# Recognizing the helices and strand edge of a dienelactone hydrolase domain

The site on this dienelactone hydrolase domain-containing protein from Actinomycetes posed a mixed chemical problem. A binder had to cover apolar side chains, satisfy the backbone hydrogen bonds of a strand edge, and accommodate nearby charges of both signs. All structures and outcomes here were computed, and no affinity was measured.

Target sequence: MPTTTLRIPTPDGQADAFAAFPDGGGRHPGVLLYADAFGIRPVLREMARELAGHGYYVLVPNFFYRHGPAPLIELPEHIGEEVRPEIVGQLMPLIEAHTTERILRDADAYLRFLTTRPEVGAGPVGVIGYCIGGLLAMRTAAAHPGQVAAVAEFHGPWSPTGPTACTASSPRSPPRSTSATPKPT

Starting binder, an 88-residue minibinder: MELEVFEFLVPVEVDEDGRRVERERRVRVYLPKGFSRPPSVAVYPGREDYAMLLLFLGDYVLFFPVPKDERSIDEAEIYLLSPDFRRR

The two are predicted to dock like this:
């Protein structure tokens, strides 16, 4: 599967991004994939390649681009329990700085960029997100109901005793269909 | 548009502190009311670093990779808002 790195223009700068797409040309349905707070890393790139193998153009933006290119911190090959709290602590200020206004401004730019790729066909796109990326995915879908045909968020259970950024940032109830759903055909 | 929810519990393998463990993942699928095809869900035997969740919608299948190094992920919400996504 072909892969590339890109820079997505936004009102606040440029977001570096990873893309994977099917071999052999043509236009494909687009997918916007929001990573977790750990960001673009080998497993996320392999996940994007897997989706591309199923016929999708997959765009993975560094949504923390205001703070630097990905990776923003050095990550070990395995994020074990000994280092995980320190890594999350370094990422928490970035998470807190990523306000709803920034999320929505960036989502508009990401979707505009995705839907104008030569490898992306007409029609709405899919959006996927993990932990904080799940919140971003849901806000993207809610703000762009005609452009997002499907949205998936992956998260842990919401819990007062679950202090990780992943569990704390997940919506406790999904946006019910009421604000963002297209009409069935 | 009103949505109908379908809930599944599926086993997935995750990496917890260097151990491979099996956990249950709750998957909620939200479809428009009047969507006549009931969904089903399966878990694909995992890759080394991520699991694959498959959502079957009649003649279509959607693929969702989930990283195993995010051990706190045990829930998914999947909203199908338009049939146009399956256009290919």
């Amino acid at each position: 599967m072909p892969t590339t790195t890109l820079r997505i223009p936004t009102p606040d700068g440029q977001a570096d991004a990873f893309a994977a797409f099917p071999d052999g040309g043509g236009r494909h349905p687009g997918v916007l994939l929001y990573a977790d707070a750990f960001g673009i890393r080998p497993v996320l790139r392999e996940m994007a390649r897997e989706l591309a193998g199923h016929g999708y153009y997959v765009l993975v933006p560094n949504f923390f681009y205001r703070h630097g290119p990905a990776p923003l911190i050095e990550l070990p090959e395995h994020i074990g329990e000994e280092v995980r709290p320190e890594i999350v602590g370094q990422l928490m200020p970035l998470i807190e700085a990523h306000t709803t206004e920034r999320i929505l401004r960036d989502a508009d730019a990401y979707l505009r960029f995705l839907t104008t790729r030569p490898e992306v066909g007409a029609g709405p796109v899919g959006v996927i997100g993990y932990c904080i990326g799940g919140l971003l995915a849901m806000r993207t879908a809610a703000a762009h109901p005609g452009q997002v045909a499907a949205v998936a968020e992956f998260h842990g259970p919401w819990s007062p005793t679950g202090p990780t950024a992943c569990t704390a940032s997940s919506p406790r109830s999904p946006p019910r269909s009421t604000s963002a759903t297209p009409k069935p055909t | 548009m009103e949505l109908e929810v379908f809930e599944f519990l599926v086993p997935v393998e995750v990496d917890e502190d260097g151990r491979r463990v099996e956990r249950e993942r709750r998957v909620r699928v939200y479809l428009p009311k009047g969507f006549s095809r009931p969904p089903s869900v399966a878990v694909y035997p995992g890759r080394e670093d991520y699991a694959m969740l498959l959502l079957f919608l009649g003649d279509y299948v959607l693929f969702f990779p989930v990283p195993k190094d995010e051990r706190s992920i045990d829930e998914a919400e999947i909203y199908l808002l338009s049939p146009d996504f399956r256009r290919r």

Each step mutated the working design, the best binder up to that point.

## 1. Position 30

In the computational screen, Y to E at position 30 was predicted to weaken binding greatly, and the mutation was dropped. Y30, on the binder's second strand, had made no steady target contact, yet the variant could not be placed with confidence. Replacing an aromatic ring with a charge may have disturbed the binder's own fold.

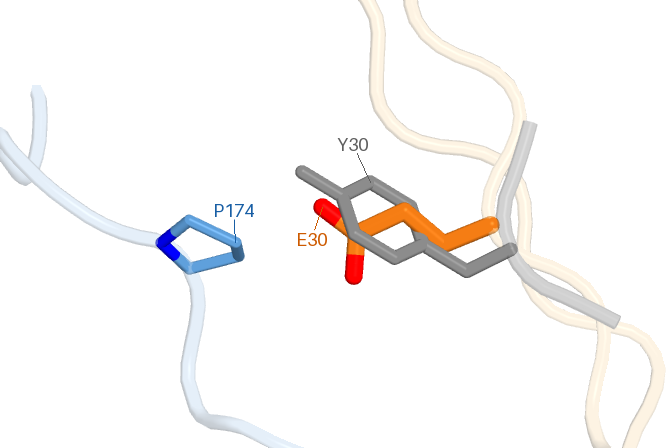
Y to E at position 30 near target P174, laid onto the earlier pose, with the old side chain gray, the new one orange and the target blue. Throughout, dashed lines are the polar contacts of just the one model drawn; a bond that most other predictions lack is treated as absent in the text.

## 2. Positions 17, 67 and 73

Together, D to Q at position 17, P to G at position 67 and I to Y at position 73 destabilized the modelled complex and were discarded. Q17 escaped a like-charge pairing with target E81 but lost that contact altogether. G67 gave up the proline's packing on target V43, M47 and Y130. In the binder's loop, Y73 kept target F154 and H155 but lost Y130 and C131. Reduced apolar contact was a plausible cause, though no mutation was isolated.

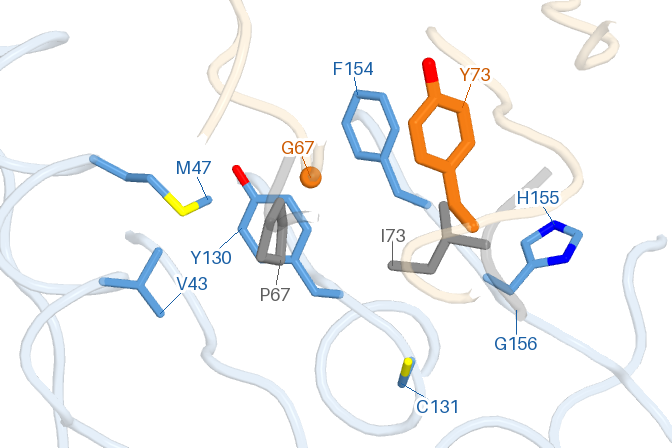
I to Y at position 73 and P to G at position 67, with target V43, M47, Y130, C131 and F154 to G156.

## 3. Position 63

F to P at position 63 was favorable for predicted binding and entered the working design. On the binder's fifth strand, phenylalanine had rested against target H54 alone, whereas proline also reached L51 and Y56. The compact ring probably fitted this helix end more closely, although the shifted pose cost contacts at binder L53 and P67.

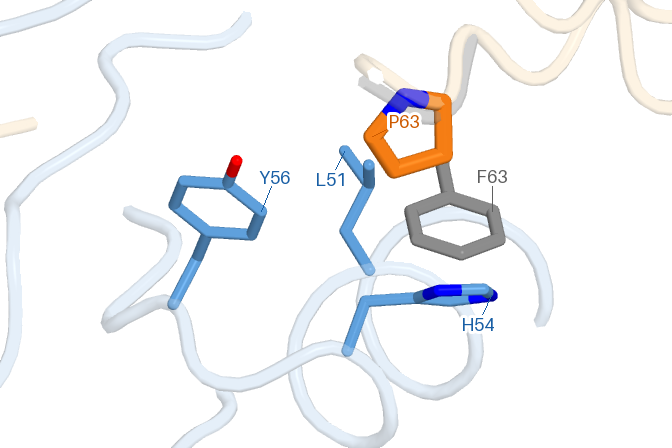
F to P at position 63, with target L51, H54 and Y56.

## 4. Position 73

The model placed I to P at position 73 below the working design, so isoleucine stayed. It had packed against target Y130, C131 and F154, while proline held no steady contact. Binder E70 also slipped away from target D36 and F38, suggesting that proline's restricted backbone had reshaped the loop.

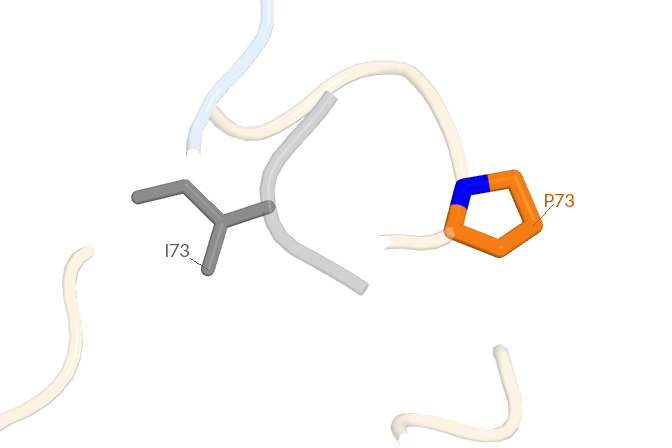
I to P at position 73, with the old binder laid onto the new pose.

## 5. Positions 50, 73 and 77

Y to F at position 50, I to A at position 73 and E to V at position 77 were predicted to leave binding about unchanged, and were not kept. F50 preserved packing on target V43, E46, M47 and E50 without the hydrogen bond to E50. A73 only grazed target H155. V77 kept the backbone bond to target E153, shedding both a like-charge pairing with it and a hydrogen bond to H155. Gains and losses may have cancelled.

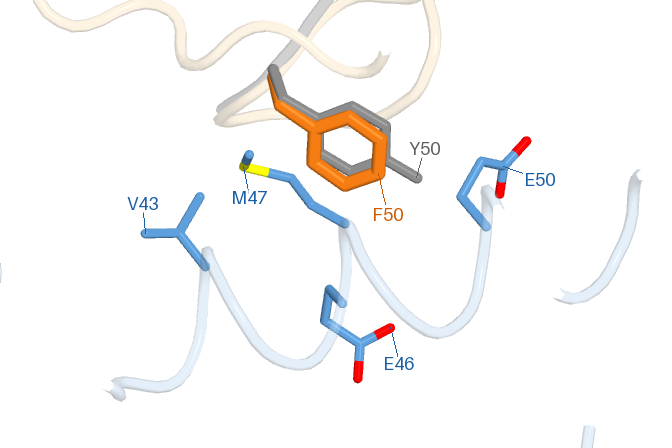
Y to F at position 50, with target V43, E46, M47 and E50.

## 6. Position 71

R to F at position 71 left the modelled complex about as stable, and arginine was retained. This loop residue had formed a salt bridge with target E81 while lying near the like-charged R84. Phenylalanine packed on R84 instead, apparently trading away an attraction and a repulsion together.

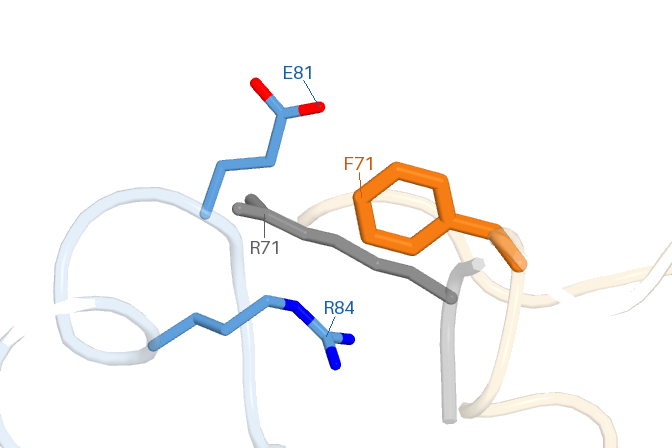
R to F at position 71, with target E81 and R84.

## 7. Position 3

L to F at position 3 was favorable for computed binding and was carried forward. On the first strand, leucine had touched target K183, but phenylalanine had no steady partner. Any benefit seemed indirect: in the shifted pose, binder L53 regained target F154 and binder L81 met target V148.

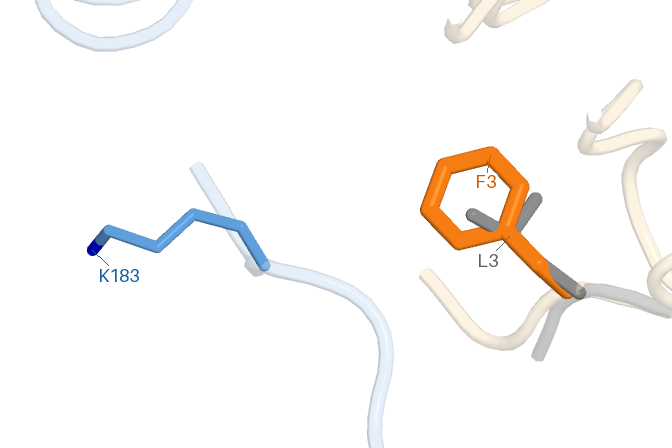
L to F at position 3, with target K183.

## 8. Positions 16, 26 and 61

E to R at position 16, R to K at position 26 and V to T at position 61 came out roughly level with the working design in prediction, and were set aside. Positions 16 and 26 lacked steady target contacts before and after, and position 61 merely brushed target Y56 with either side chain. These strand positions appeared peripheral.

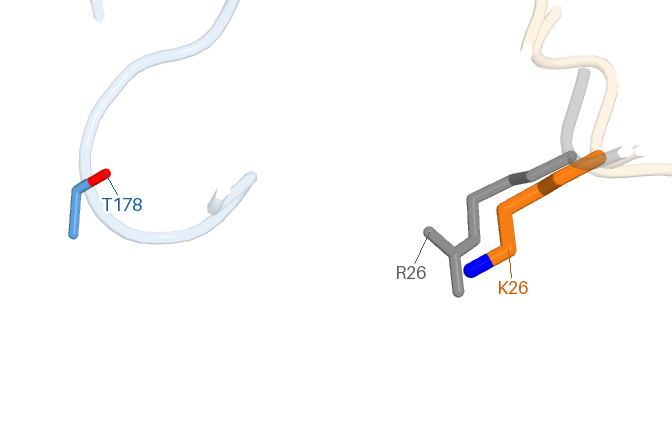
R to K at position 26, with target T178.

## 9. Positions 56, 74 and 84

F to R at position 56, D to E at position 74 and D to A at position 84 were predicted to strengthen binding, and all three were adopted. On the sixth strand, E74 kept the aspartate's backbone bond to target H155 and its packing on P157. Positions 56 and 84 made no steady target contact in either form. The contacts did not explain the gain, and no single mutation could be credited.

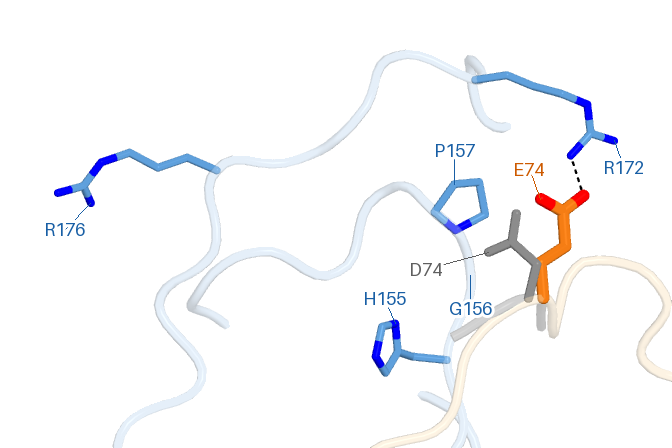
D to E at position 74, with target H155, G156, P157, R172 and R176.

## 10. Position 70

E to Q at position 70 left the computed complex essentially as stable and was not taken up. In the loop, glutamate had formed a salt bridge with target R84 but sat close to the acidic D36. Glutamine hydrogen-bonded to both and still packed on target F38. Relief from repulsion probably offset the lost ion pair.

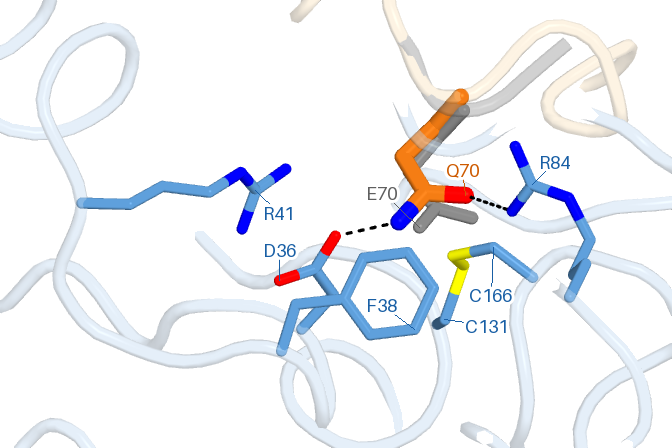
E to Q at position 70, with target D36, F38, R41, R84, C131 and C166.

## 11. Position 65

P to R at position 65 was strongly unfavorable for predicted binding and was rejected. This fifth-strand proline had packed on target M47 and L51, with a backbone hydrogen bond to Y130. With arginine, no reliable pose emerged. A long, charged side chain was presumably ill suited to this close apolar contact.

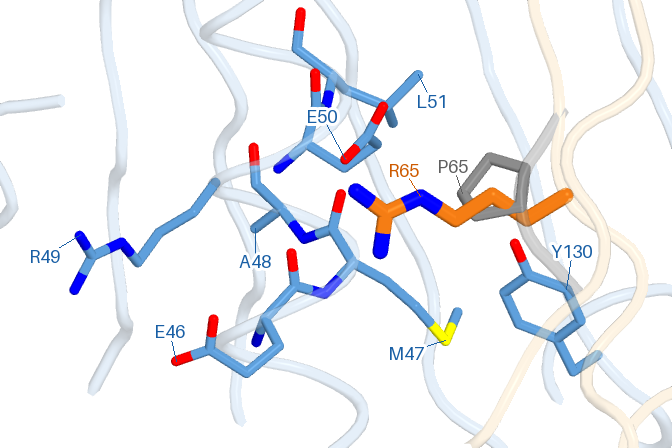
P to R at position 65, laid onto the earlier pose, with target E46 to L51 and Y130.

## 12. Position 30

Tried in this later background, Y to E at position 30 fell far below the working design in prediction, and tyrosine remained. E30 formed a salt bridge with target R176, where tyrosine had no steady contact, but binder G18 and E77 lost hydrogen bonds to target H78 and H155. As in step 1, a structural role for the tyrosine was plausible.

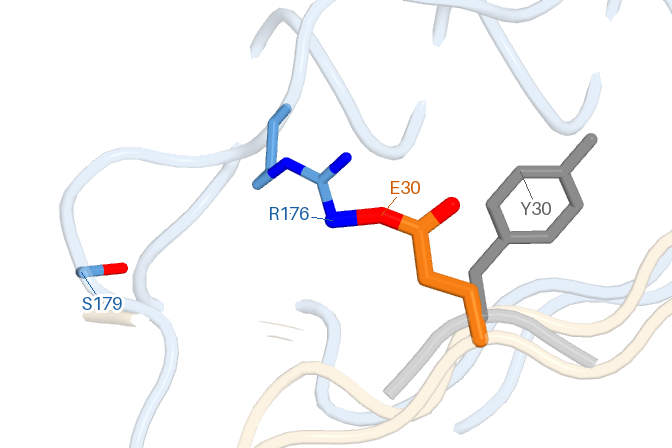
Y to E at position 30, with target R176 and S179.

## 13. Positions 52, 73 and 82

M to L at position 52, I to P at position 73 and S to N at position 82 were predicted to weaken binding and were abandoned. L52 still packed on target E50, and N82 preserved the packing and backbone bond with target A149. P73 touched target F154 and H155 but lost Y130 and C131. Given step 4, proline was the likeliest cause.

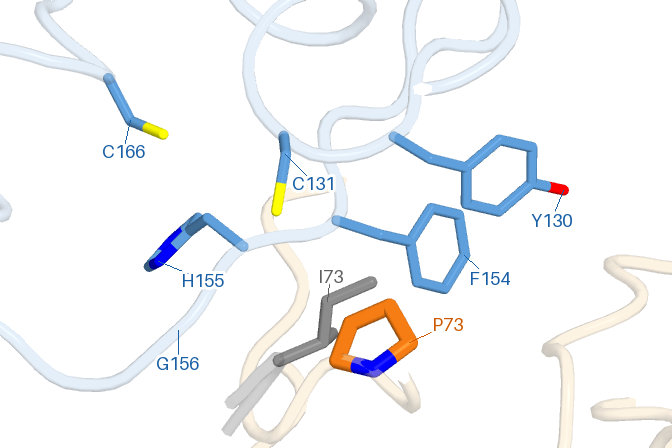
I to P at position 73, with target Y130, C131, F154 to G156 and C166.

## 14. Position 79

Y to I at position 79 barely altered the modelled stability of the complex, and tyrosine was kept. Isoleucine lost target P182 but maintained packing on M138 and V151 and the backbone bond to V151. An aliphatic side chain seemed sufficient at this sixth-strand position.

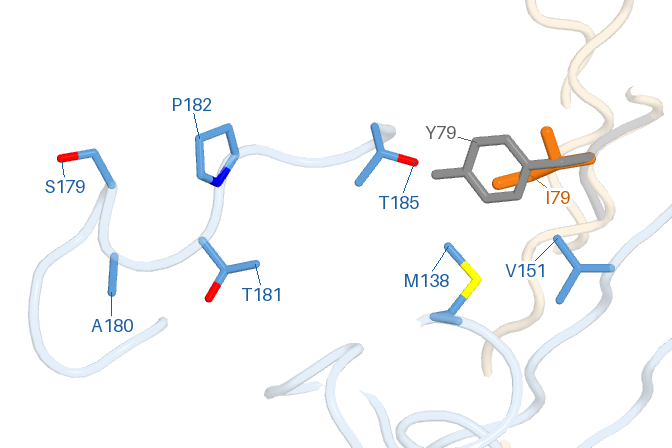
Y to I at position 79, with target M138, V151, S179 to P182 and T185.

## 15. Position 73

I to D at position 73 was unfavorable for predicted binding and was not retained. Aspartate lost the packing on target Y130, C131 and F154. Because alanine had been tolerated alongside other mutations in step 5, lost packing was probably only part of the cause. The cost of desolvating a carboxylate may also have kept it from this patch.

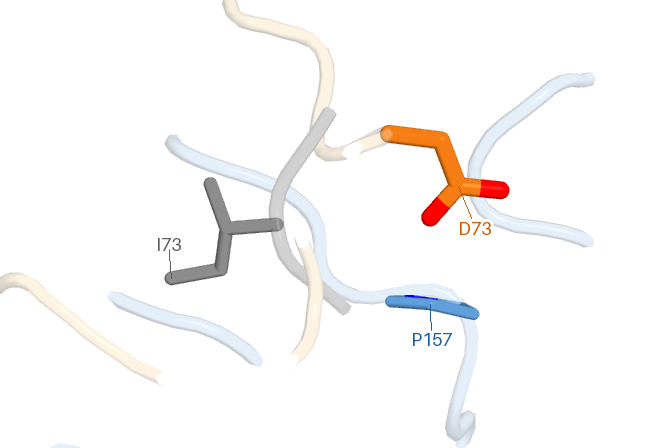
I to D at position 73, with the old binder laid onto the new pose and target P157 drawn.

## What the predictions favored

The best design came from step 9 and carried F3, R56, P63, E74 and A84. It was predicted to bind far better than the starting binder, with a confidently modelled interface.

Final binder: MEFEVFEFLVPVEVDEDGRRVERERRVRVYLPKGFSRPPSVAVYPGREDYAMLLLRLGDYVLPFPVPKDERSIEEAEIYLLSPAFRRR

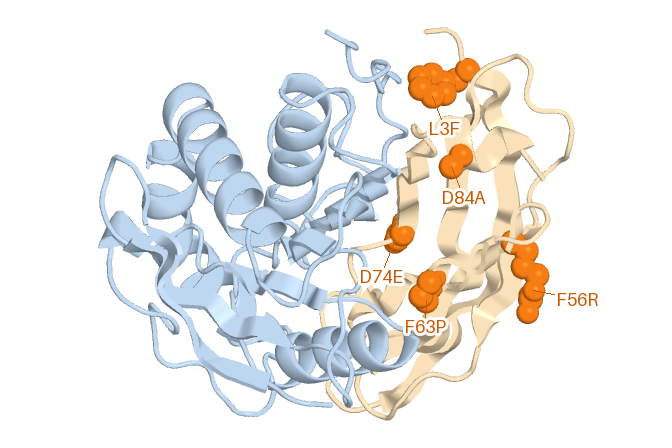
The final complex, with the target pale blue, the binder pale orange and the mutated side chains as orange spheres.

The predictions favored an apolar center beside a paired strand. Binder P63, P65 and P67 set compact rings against target M47, L51, H54, Y56 and Y130, while F64, V66 and I73 covered target F154. Position 50 offered an aromatic ring to the target helix, and position 79 accepted an aromatic or aliphatic group. Binder positions 74, 75, 77, 79, 81 and 82 paired through their backbones with target H155, E153, V151 and A149, and these bonds survived substitution at 74, 77, 79 and 82.

At the charged rim, positions 70 and 71 each tolerated a neutral replacement, without gain. The predictions disfavored arginine at binder position 65, proline or aspartate at 73, and glutamate at 30, even when it formed a new salt bridge.